Researcher: The target is the addiction module toxin RelE from Selenomonadaceae.

Target sequence: MISFPLFTELEAKRDTINAKFHRETEPQLIERFQQFGFVPRDGEDPHYMSLKEKSTGNLYLLTCSAYEITIMFEHIRTGEAIKICEISNFALSAHTIMNIVIASIDSWLQYGVVYDYRKAQNFEDYLMK

Starting minibinder: MTFRSVEEFLDEVDRQLEIAKERGADRHLLALVKAALSRRASRTDDLAELARSLERGLEVLSQ

Here is the predicted structure of the unmutated complex.
Amino acid sequence: MISFPLFTELEAKRDTINAKFHRETEPQLIERFQQFGFVPRDGEDPHYMSLKEKSTGNLYLLTCSAYEITIMFEHIRTGEAIKICEISNFALSAHTIMNIVIASIDSWLQYGVVYDYRKAQNFEDYLMK
Amino acid sequence: MTFRSVEEFLDEVDRQLEIAKERGADRHLLALVKAALSRRASRTDDLAELARSLERGLEVLSQ
């Protein structure tokens, strides 16, 4: 007999993964984000950080929520805002998440493209053969 | 090509990708190649492997 899980069991599994992320992985990431150059907004909550591009004044706004990490690019002169990074897989290691964040910012800064880390994973393997 | 350090490798990556960009390479491929090479450079100091990976990335970009 094949048994299927209840939705509440799947929800509990996700919540377990997310709780571990916020307990163990997120503190490491917050430290690495600050080392990279992010600062908490208003100097208080590190779940809400910004990075300023000195040459233009443009902003990268990082938010760590219960279910995802996002980065919004904000063009200072026009007020235009674009989401350039969204990470909801909290099973990923701090190292992997930091690489995705760096790649997202660099791809936008250098090429004006939104980096898709889900598509990029197999591409790296191809280059290393 | 040969490199004496990961820093030298990353400098050459930047130079070569700028050349490819000026020649009209697809911007999404440029981003993927740069991200892949940068990520690998953060995990290894095998400079010969990195050099082969750069050459392969440039082949992809020339298509």
């Amino acid at each position: 007999m094949i048994s299927f899980p209840l939705f509440t069991e799947l929800e509990a599994k996700r919540d377990t993964i997310n709780a571990k992320f916020h307990r163990e992985t997120e503190p490491q990431l917050i430290e690495r984000f600050q080392q990279f150059g992010f600062v908490p907004r208003d100097g208080e909550d590190p779940h809400y950080m910004s990075l300023k591009e000195k040459s233009t004044g443009n902003l990268y706004l990082l938010t760590c929520s219960a279910y995802e990490i996002t980065i919004m690019f904000e063009h200072i002169r026009t007020g235009e805002a674009i989401k350039i990074c969204e990470i909801s897989n909290f099973a990923l290691s701090a190292h992997t998440i930091m690489n995705i964040v760096i790649a997202s910012i660099d791809s936008w800064l250098q090429y004006g493209v939104v980096y898709d880390y889900r598509k990029a994973q197999n591409f790296e393997d191809y280059l290393m053969k | 090509m040969t490199f004496r350090s990961v820093e030298e490798f990353l400098d050459e990556v930047d130079r070569q990708l700028e050349i490819a960009k000026e020649r009209g390479a697809d911007r999404h491929l440029l981003a993927l190649v740069k991200a892949a090479l940068s990520r690998r450079a953060s995990r290894t100091d095998d400079l010969a492997e990195l050099a082969r990976s750069l050459e392969r990335g440039l082949e992809v970009l020339s298509q």

Modeller: All the structures and binding effects discussed here are computed predictions, not measurements.

Researcher: What does R39L, in the binder's second helix, do?

Modeller: It is predicted to strengthen binding. Arg39 forms a salt bridge with target Glu124. Leucine gives that up but nestles against target Tyr117, Ala120, Gln121 and Glu124, suggesting that this patch suits a hydrophobic side chain. Binder Arg43 also gains a hydrogen bond to target Tyr117. This variant becomes the baseline.

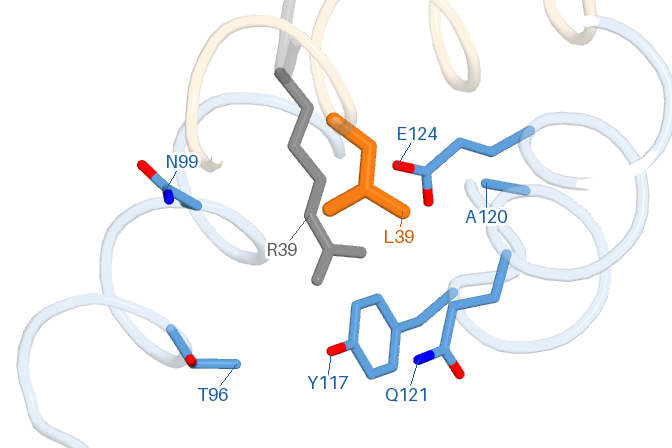
R39L near target Tyr117, Ala120, Gln121 and Glu124, with the old side chain gray, the new one orange and target residues blue. Dashes in these pictures mark polar contacts in a single prediction; the text counts only contacts that most of the models share.

Researcher: How about V33F in helix 2 with V60F in helix 3?

Modeller: The pair is predicted to be harmful, so both valines stay. Each rests against target Phe123. Binder Phe60 keeps that contact and adds target Tyr126, but binder Phe33 only grazes Phe123. The rings may be too bulky, though either could be responsible.

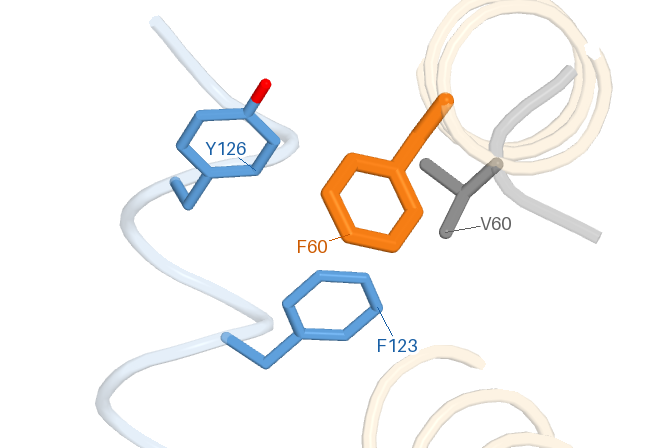
V60F beside target Phe123 and Tyr126.

Researcher: And R40K, in helix 2?

Modeller: It is predicted to destabilize the complex greatly. In the baseline, Arg40 lies against target Glu124 and Met128, forming a salt bridge with the glutamate. With lysine, no reliable binding arrangement emerges. Since the charge is unchanged, arginine's reach or its broad guanidinium group probably matters.

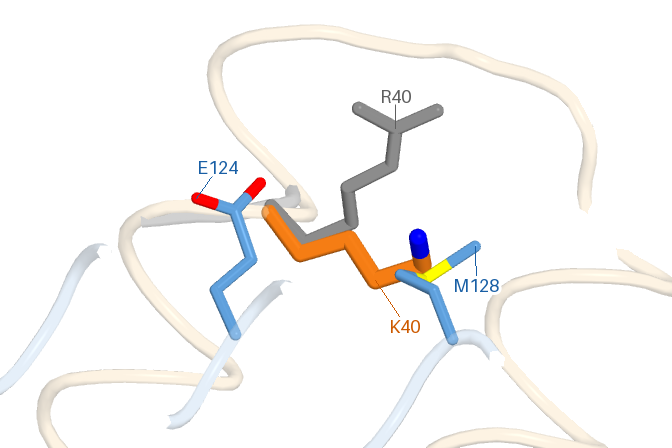
R40K overlaid on the baseline pose, with target Glu124 and Met128.

Researcher: What happens with L17V in helix 1 and L30W in helix 2?

Modeller: They are predicted to weaken binding sharply. Binder Leu30 sits against target Tyr111, which binder Leu17 just brushes. The variant cannot be placed with confidence. Tryptophan might crowd the tyrosine, or valine might disturb the binder's own packing.

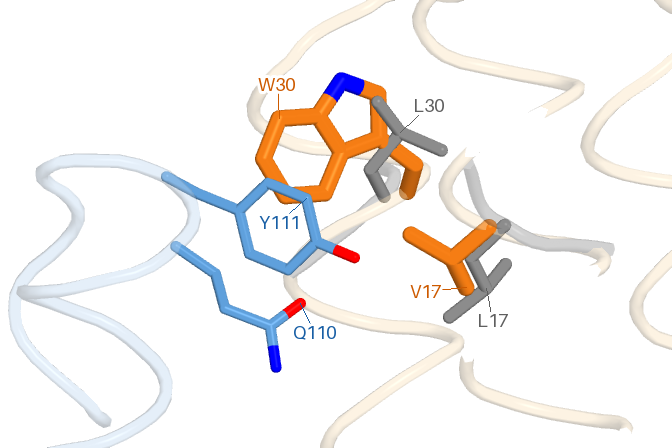
L30W and L17V overlaid on the baseline pose, with target Gln110 and Tyr111.

Researcher: What about K34Y and R40H, both in helix 2?

Modeller: This combination is predicted to be very harmful, leaving the binder's position uncertain. Binder Lys34 pairs with target Asp106 and leans on Tyr111, while binder Arg40 pairs with target Glu124. Tyrosine and a mostly neutral histidine are unlikely to replace those salt bridges, but the cost of K34Y alone is unknown.

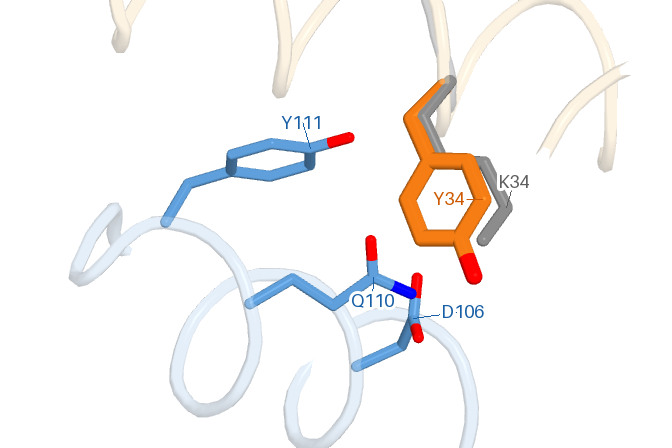
K34Y overlaid on the baseline pose, with target Asp106, Gln110 and Tyr111.

Researcher: And L37V with S42N, in the same helix?

Modeller: Together they are predicted to stabilize the complex, and both enter the baseline. The contacts do not explain why. The shorter Val37 loses most of leucine's contact with target Leu127. Asn42 lacks serine's hydrogen bond to target Asn99, only skimming it and His95. Binder Arg43 also loses its bond to target Tyr117.

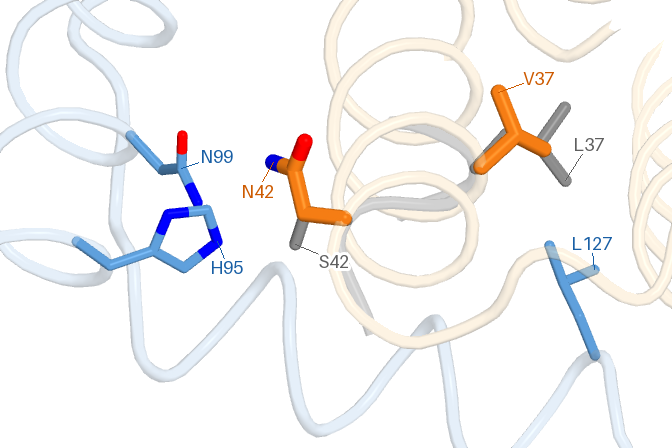
S42N and L37V with target His95, Asn99 and Leu127.

Researcher: What do H28E in helix 2 and S53I in helix 3 do?

Modeller: They are predicted to be helpful, and both are carried forward. Where Ser53 hardly reaches target Leu127 and Met128, isoleucine settles against both, and binder Arg52 gains a hydrogen bond to the Met128 backbone. Glu28 has less contact with target Val113 than histidine does, and binder Arg27 loses its bonds to the backbone of target Tyr111 and Gly112. The added hydrophobic packing plausibly outweighs those losses, although neither replacement appears alone.

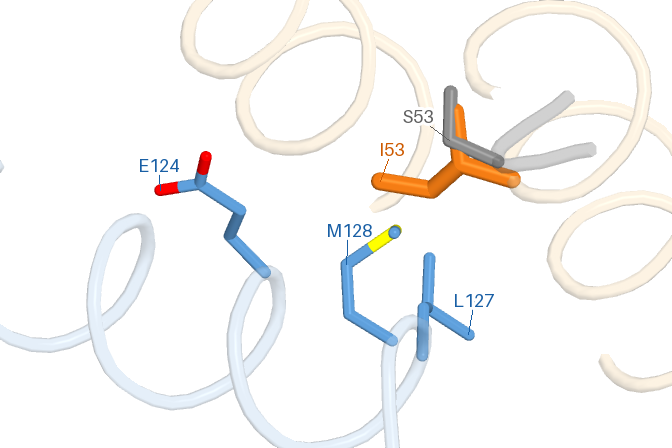
S53I with target Glu124, Leu127 and Met128.

Researcher: How does G57I, one turn along helix 3, fare?

Modeller: It is predicted to weaken binding, so glycine stays. Ile57 presses against target Leu127, which glycine scarcely meets. However, binder Ile53 loses its own packing there, and binder Arg52 loses its bond to target Met128. The added bulk seems to displace its neighbors.

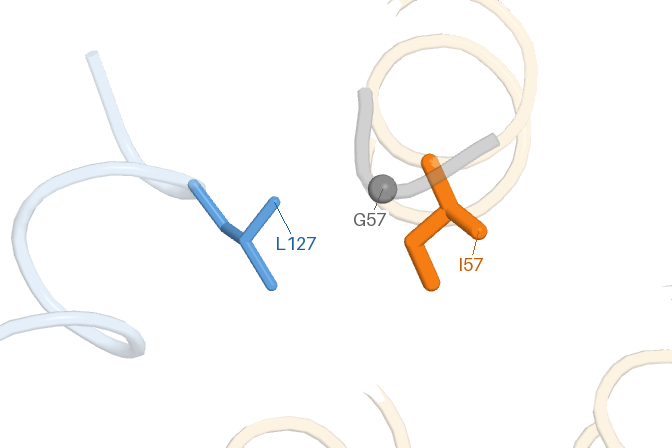
G57I beside target Leu127.

Researcher: What about A31G and L39P, in helix 2?

Modeller: These are predicted to destabilize the complex severely, with no dependable placement of the binder. Binder Ala31 normally tucks against target Tyr111 and Val113, and binder Leu39 against target Tyr117, Ala120 and Gln121. Glycine adds flexibility and proline breaks helical hydrogen bonding, so the helix itself may suffer.

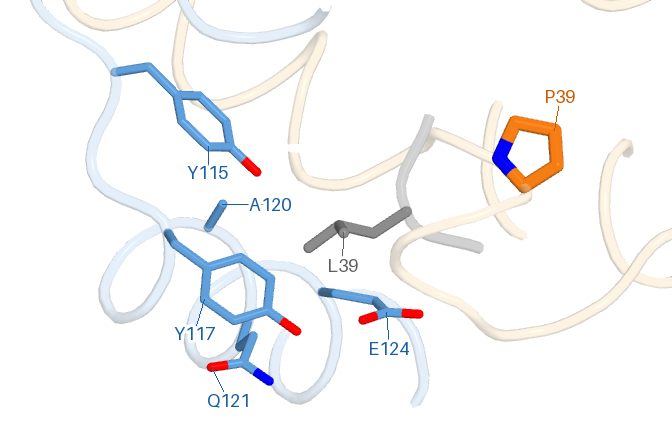
L39P overlaid on the baseline pose, near target Tyr117, Ala120 and Gln121.

Researcher: And L39H with N42I, on that helix?

Modeller: This variant is predicted to be harmful. His39 contacts and hydrogen-bonds to target Glu124 but abandons leucine's patch of Tyr117, Ala120 and Gln121. Ile42, like asparagine, only brushes target Asn99. Other contacts shift too, including loss of binder Arg52's bond to target Met128. The new polar contact may be a poor exchange for leucine's packing, though Ile42 could contribute.

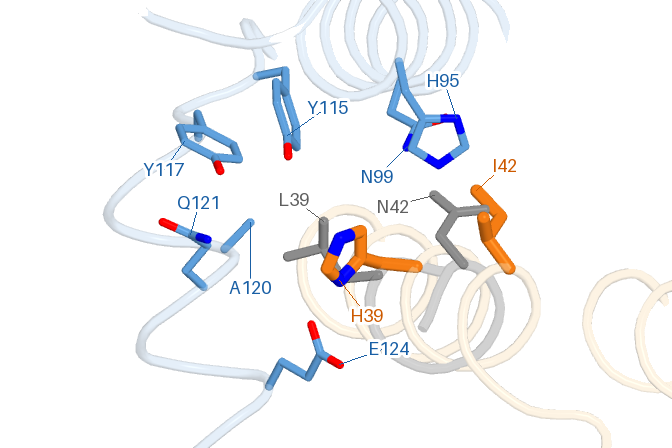
L39H and N42I near target Asn99, Tyr117, Ala120, Gln121 and Glu124.

Researcher: What comes of K21R in helix 1 with E28Q in helix 2?

Modeller: They are predicted to be harmless, without improving on the baseline. Arg21 loses lysine's hydrogen bond to the backbone of target Gln110. Meanwhile, binder Gln28 makes fuller contact with target Val113, and binder Arg27 bonds to the backbone of target Tyr111. These changes may offset one another.

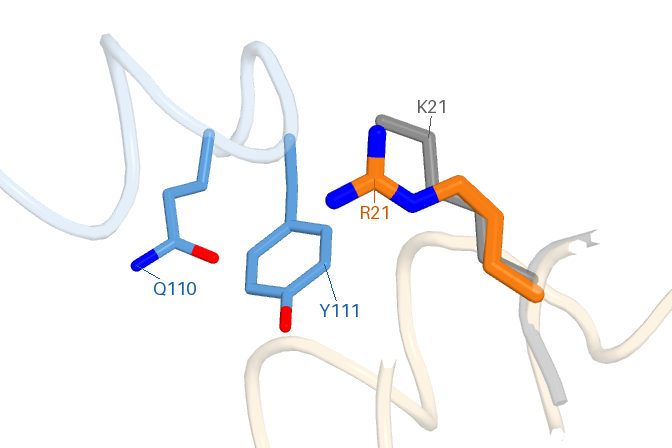
K21R with target Gln110 and Tyr111.

Researcher: Suppose K21L is paired with V60I in helix 3?

Modeller: That is predicted to leave binding about the same, and neither is kept. Leu21 cannot make lysine's bond to target Gln110 and only skims Tyr111. Ile60 trades valine's packing against target Phe123 for glancing contacts with Phe123, Tyr126 and Leu127. The lysine's bond again looks dispensable.

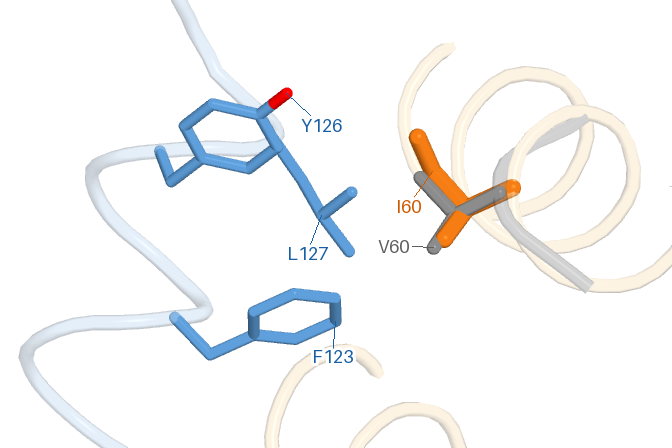
V60I with target Phe123, Tyr126 and Leu127.

Researcher: And L32M in helix 2 with V60G?

Modeller: The pair is predicted to weaken binding greatly. Met32 preserves leucine's contacts with target Lys119 and Phe123, whereas Gly60 loses valine's hold on Phe123. Glycine is the likelier cause, since it removes a hydrophobic side chain and favors helices poorly, but its effect is not isolated.

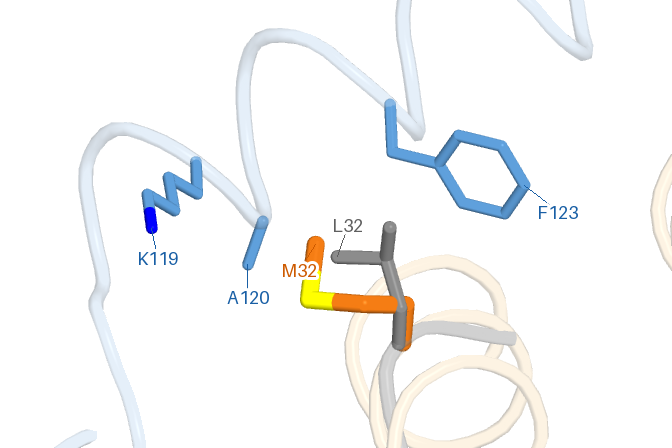
L32M with target Lys119, Ala120 and Phe123.

Researcher: What do E28D and R40E do in helix 2?

Modeller: They are predicted to be very harmful. Asp28, like glutamate, scarcely meets target Val113. Glu40 still touches target Met128 and makes a backbone hydrogen bond with target Glu124, but it puts a negative charge beside that glutamate in place of arginine's salt bridge. Repulsion probably adds to the cost of losing arginine.

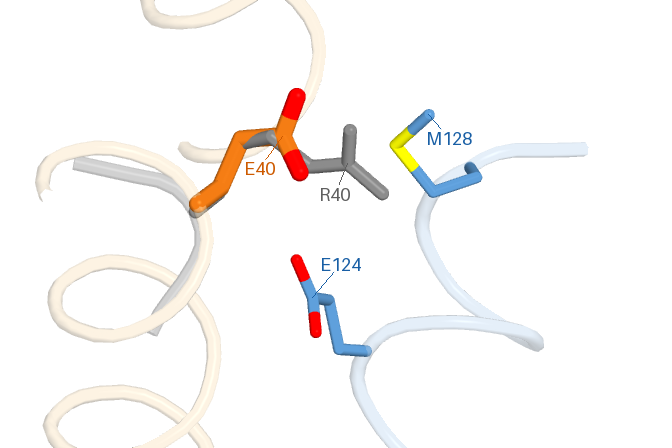
R40E with target Glu124 and Met128.

Researcher: How about L17A in helix 1 and N42Q in helix 2?

Modeller: These are predicted to be harmless, and the baseline stands. Ala17 remains at the fringe of target Tyr111. The longer Gln42 reaches target Asn99 to pack and hydrogen-bond, and binder Lys21 gains contact with Tyr111. Those extra contacts bring no clear predicted benefit.

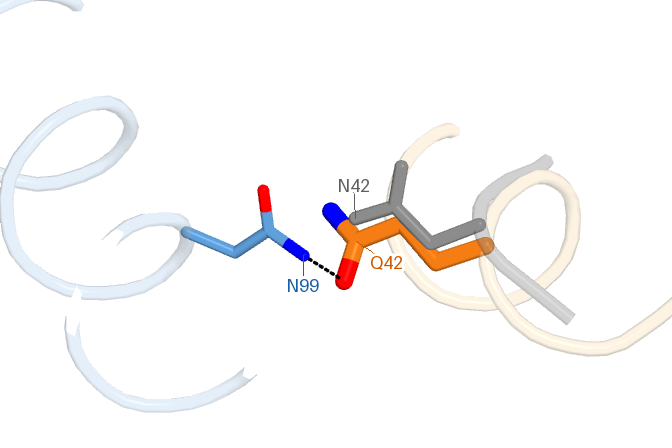
N42Q beside target Asn99.

Researcher: What if R27S, in helix 2, accompanies V60I?

Modeller: The complex is predicted to be about as stable as before, so neither is adopted. Both arginine and serine make only faint contact around target Tyr111 and Val113. Ile60 leans on target Tyr126 instead of Phe123, again suggesting room for a slightly larger aliphatic residue.

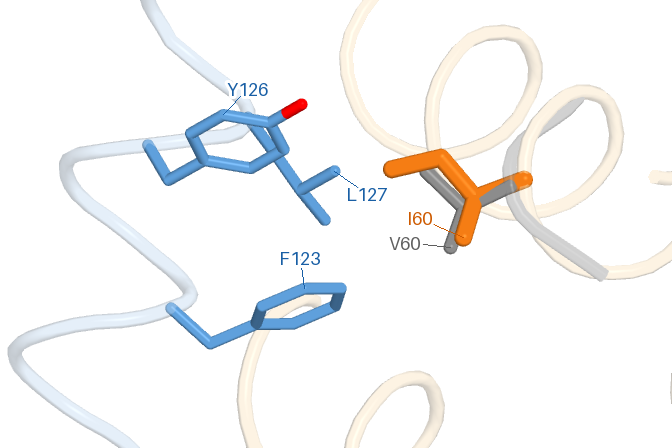
V60I near target Phe123, Tyr126 and Leu127.

Researcher: And R43N alone, in helix 2?

Modeller: It is predicted to be harmless, though it is not kept. Arg43 forms a salt bridge with target Glu124, while asparagine makes no lasting target contact. Binder Arg40 pairs with the same glutamate in the baseline, which may make this bridge redundant.

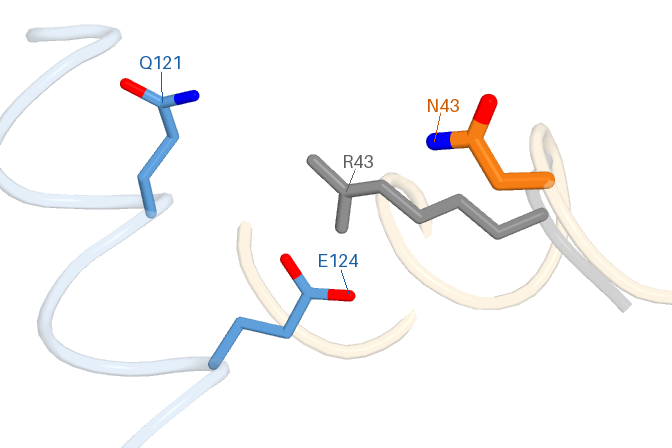
R43N with target Gln121 and Glu124.

Researcher: What does D14Y do in helix 1?

Modeller: It is predicted to leave binding essentially unchanged, and the baseline holds. Aspartate and tyrosine both just graze target Gln110, although binder Lys21 gains contact with target Tyr111. The position seems too peripheral for this change in size and charge to matter.

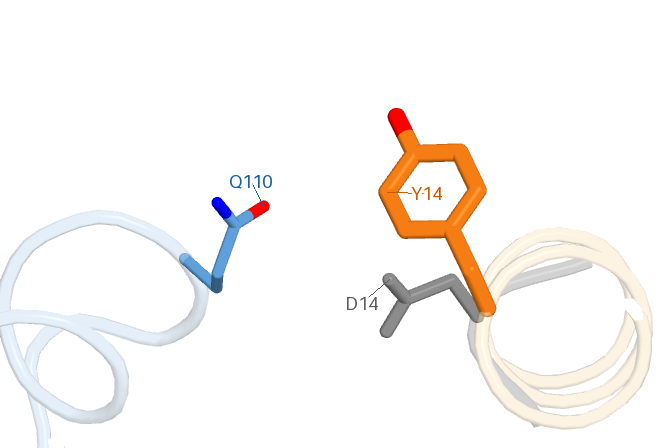
D14Y beside target Gln110.

Researcher: How about L32Q in helix 2 with G57R in helix 3?

Modeller: They are predicted to destabilize the complex greatly, and no trustworthy arrangement emerges. Glutamine puts a polar group where Leu32 meets target Lys119 and Phe123. Arginine adds bulk and charge where Gly57 lies near target Leu127. Either could disrupt this largely hydrophobic surface.

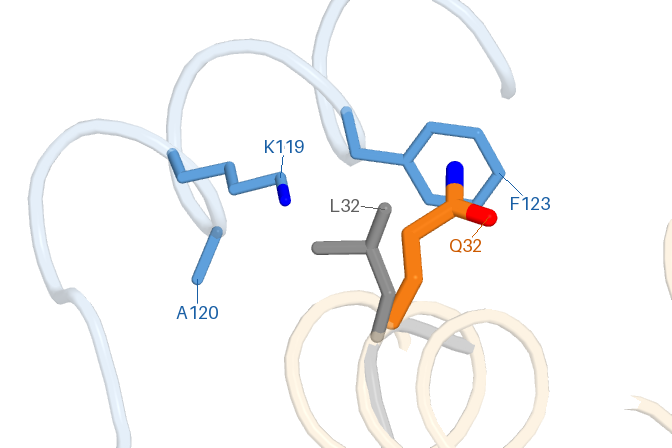
L32Q overlaid on the baseline pose, with target Lys119, Ala120 and Phe123.

Researcher: Which design is best overall?

Modeller: The one carrying H28E, L37V, R39L, S42N and S53I. Together these replacements are predicted to strengthen binding greatly over the start, with a confidently modelled interface.

Final sequence: MTFRSVEEFLDEVDRQLEIAKERGADRELLALVKAAVSLRANRTDDLAELARILERGLEVLSQ

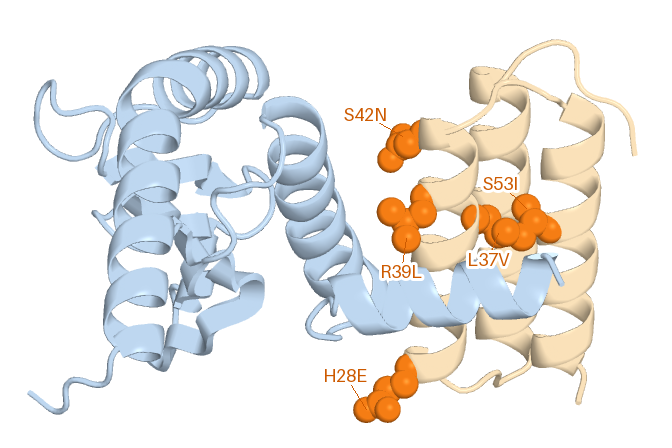
The final complex, with the target pale blue, the binder pale orange and side chains that differ from the start as orange spheres.

Researcher: What does this target want from a binder?

Modeller: The predictions favor a mostly hydrophobic face on helices 2 and 3, with well-placed positive charges. The clearest preferences are arginine at binder position 40, facing target Glu124 and Met128, where even lysine does not substitute, and leucine at 39, against target Tyr117, Ala120 and Gln121.

Paired replacements give less direct support for the rest. They favor binder Ile53 against target Leu127 and Met128, binder Lys34 opposite target Asp106, and binder Leu30 and Ala31 against target Tyr111. Around target Phe123, they favor moderately sized aliphatic groups on the binder: Leu32, Val33, and valine or isoleucine at 60. Binder positions 14, 21, 27 and 43 appear more forgiving.

The predictions argue against bulk at position 57, glycine or proline in place of helical packing residues, large rings or polar groups in place of the aliphatic contacts, and a negative charge facing target Glu124.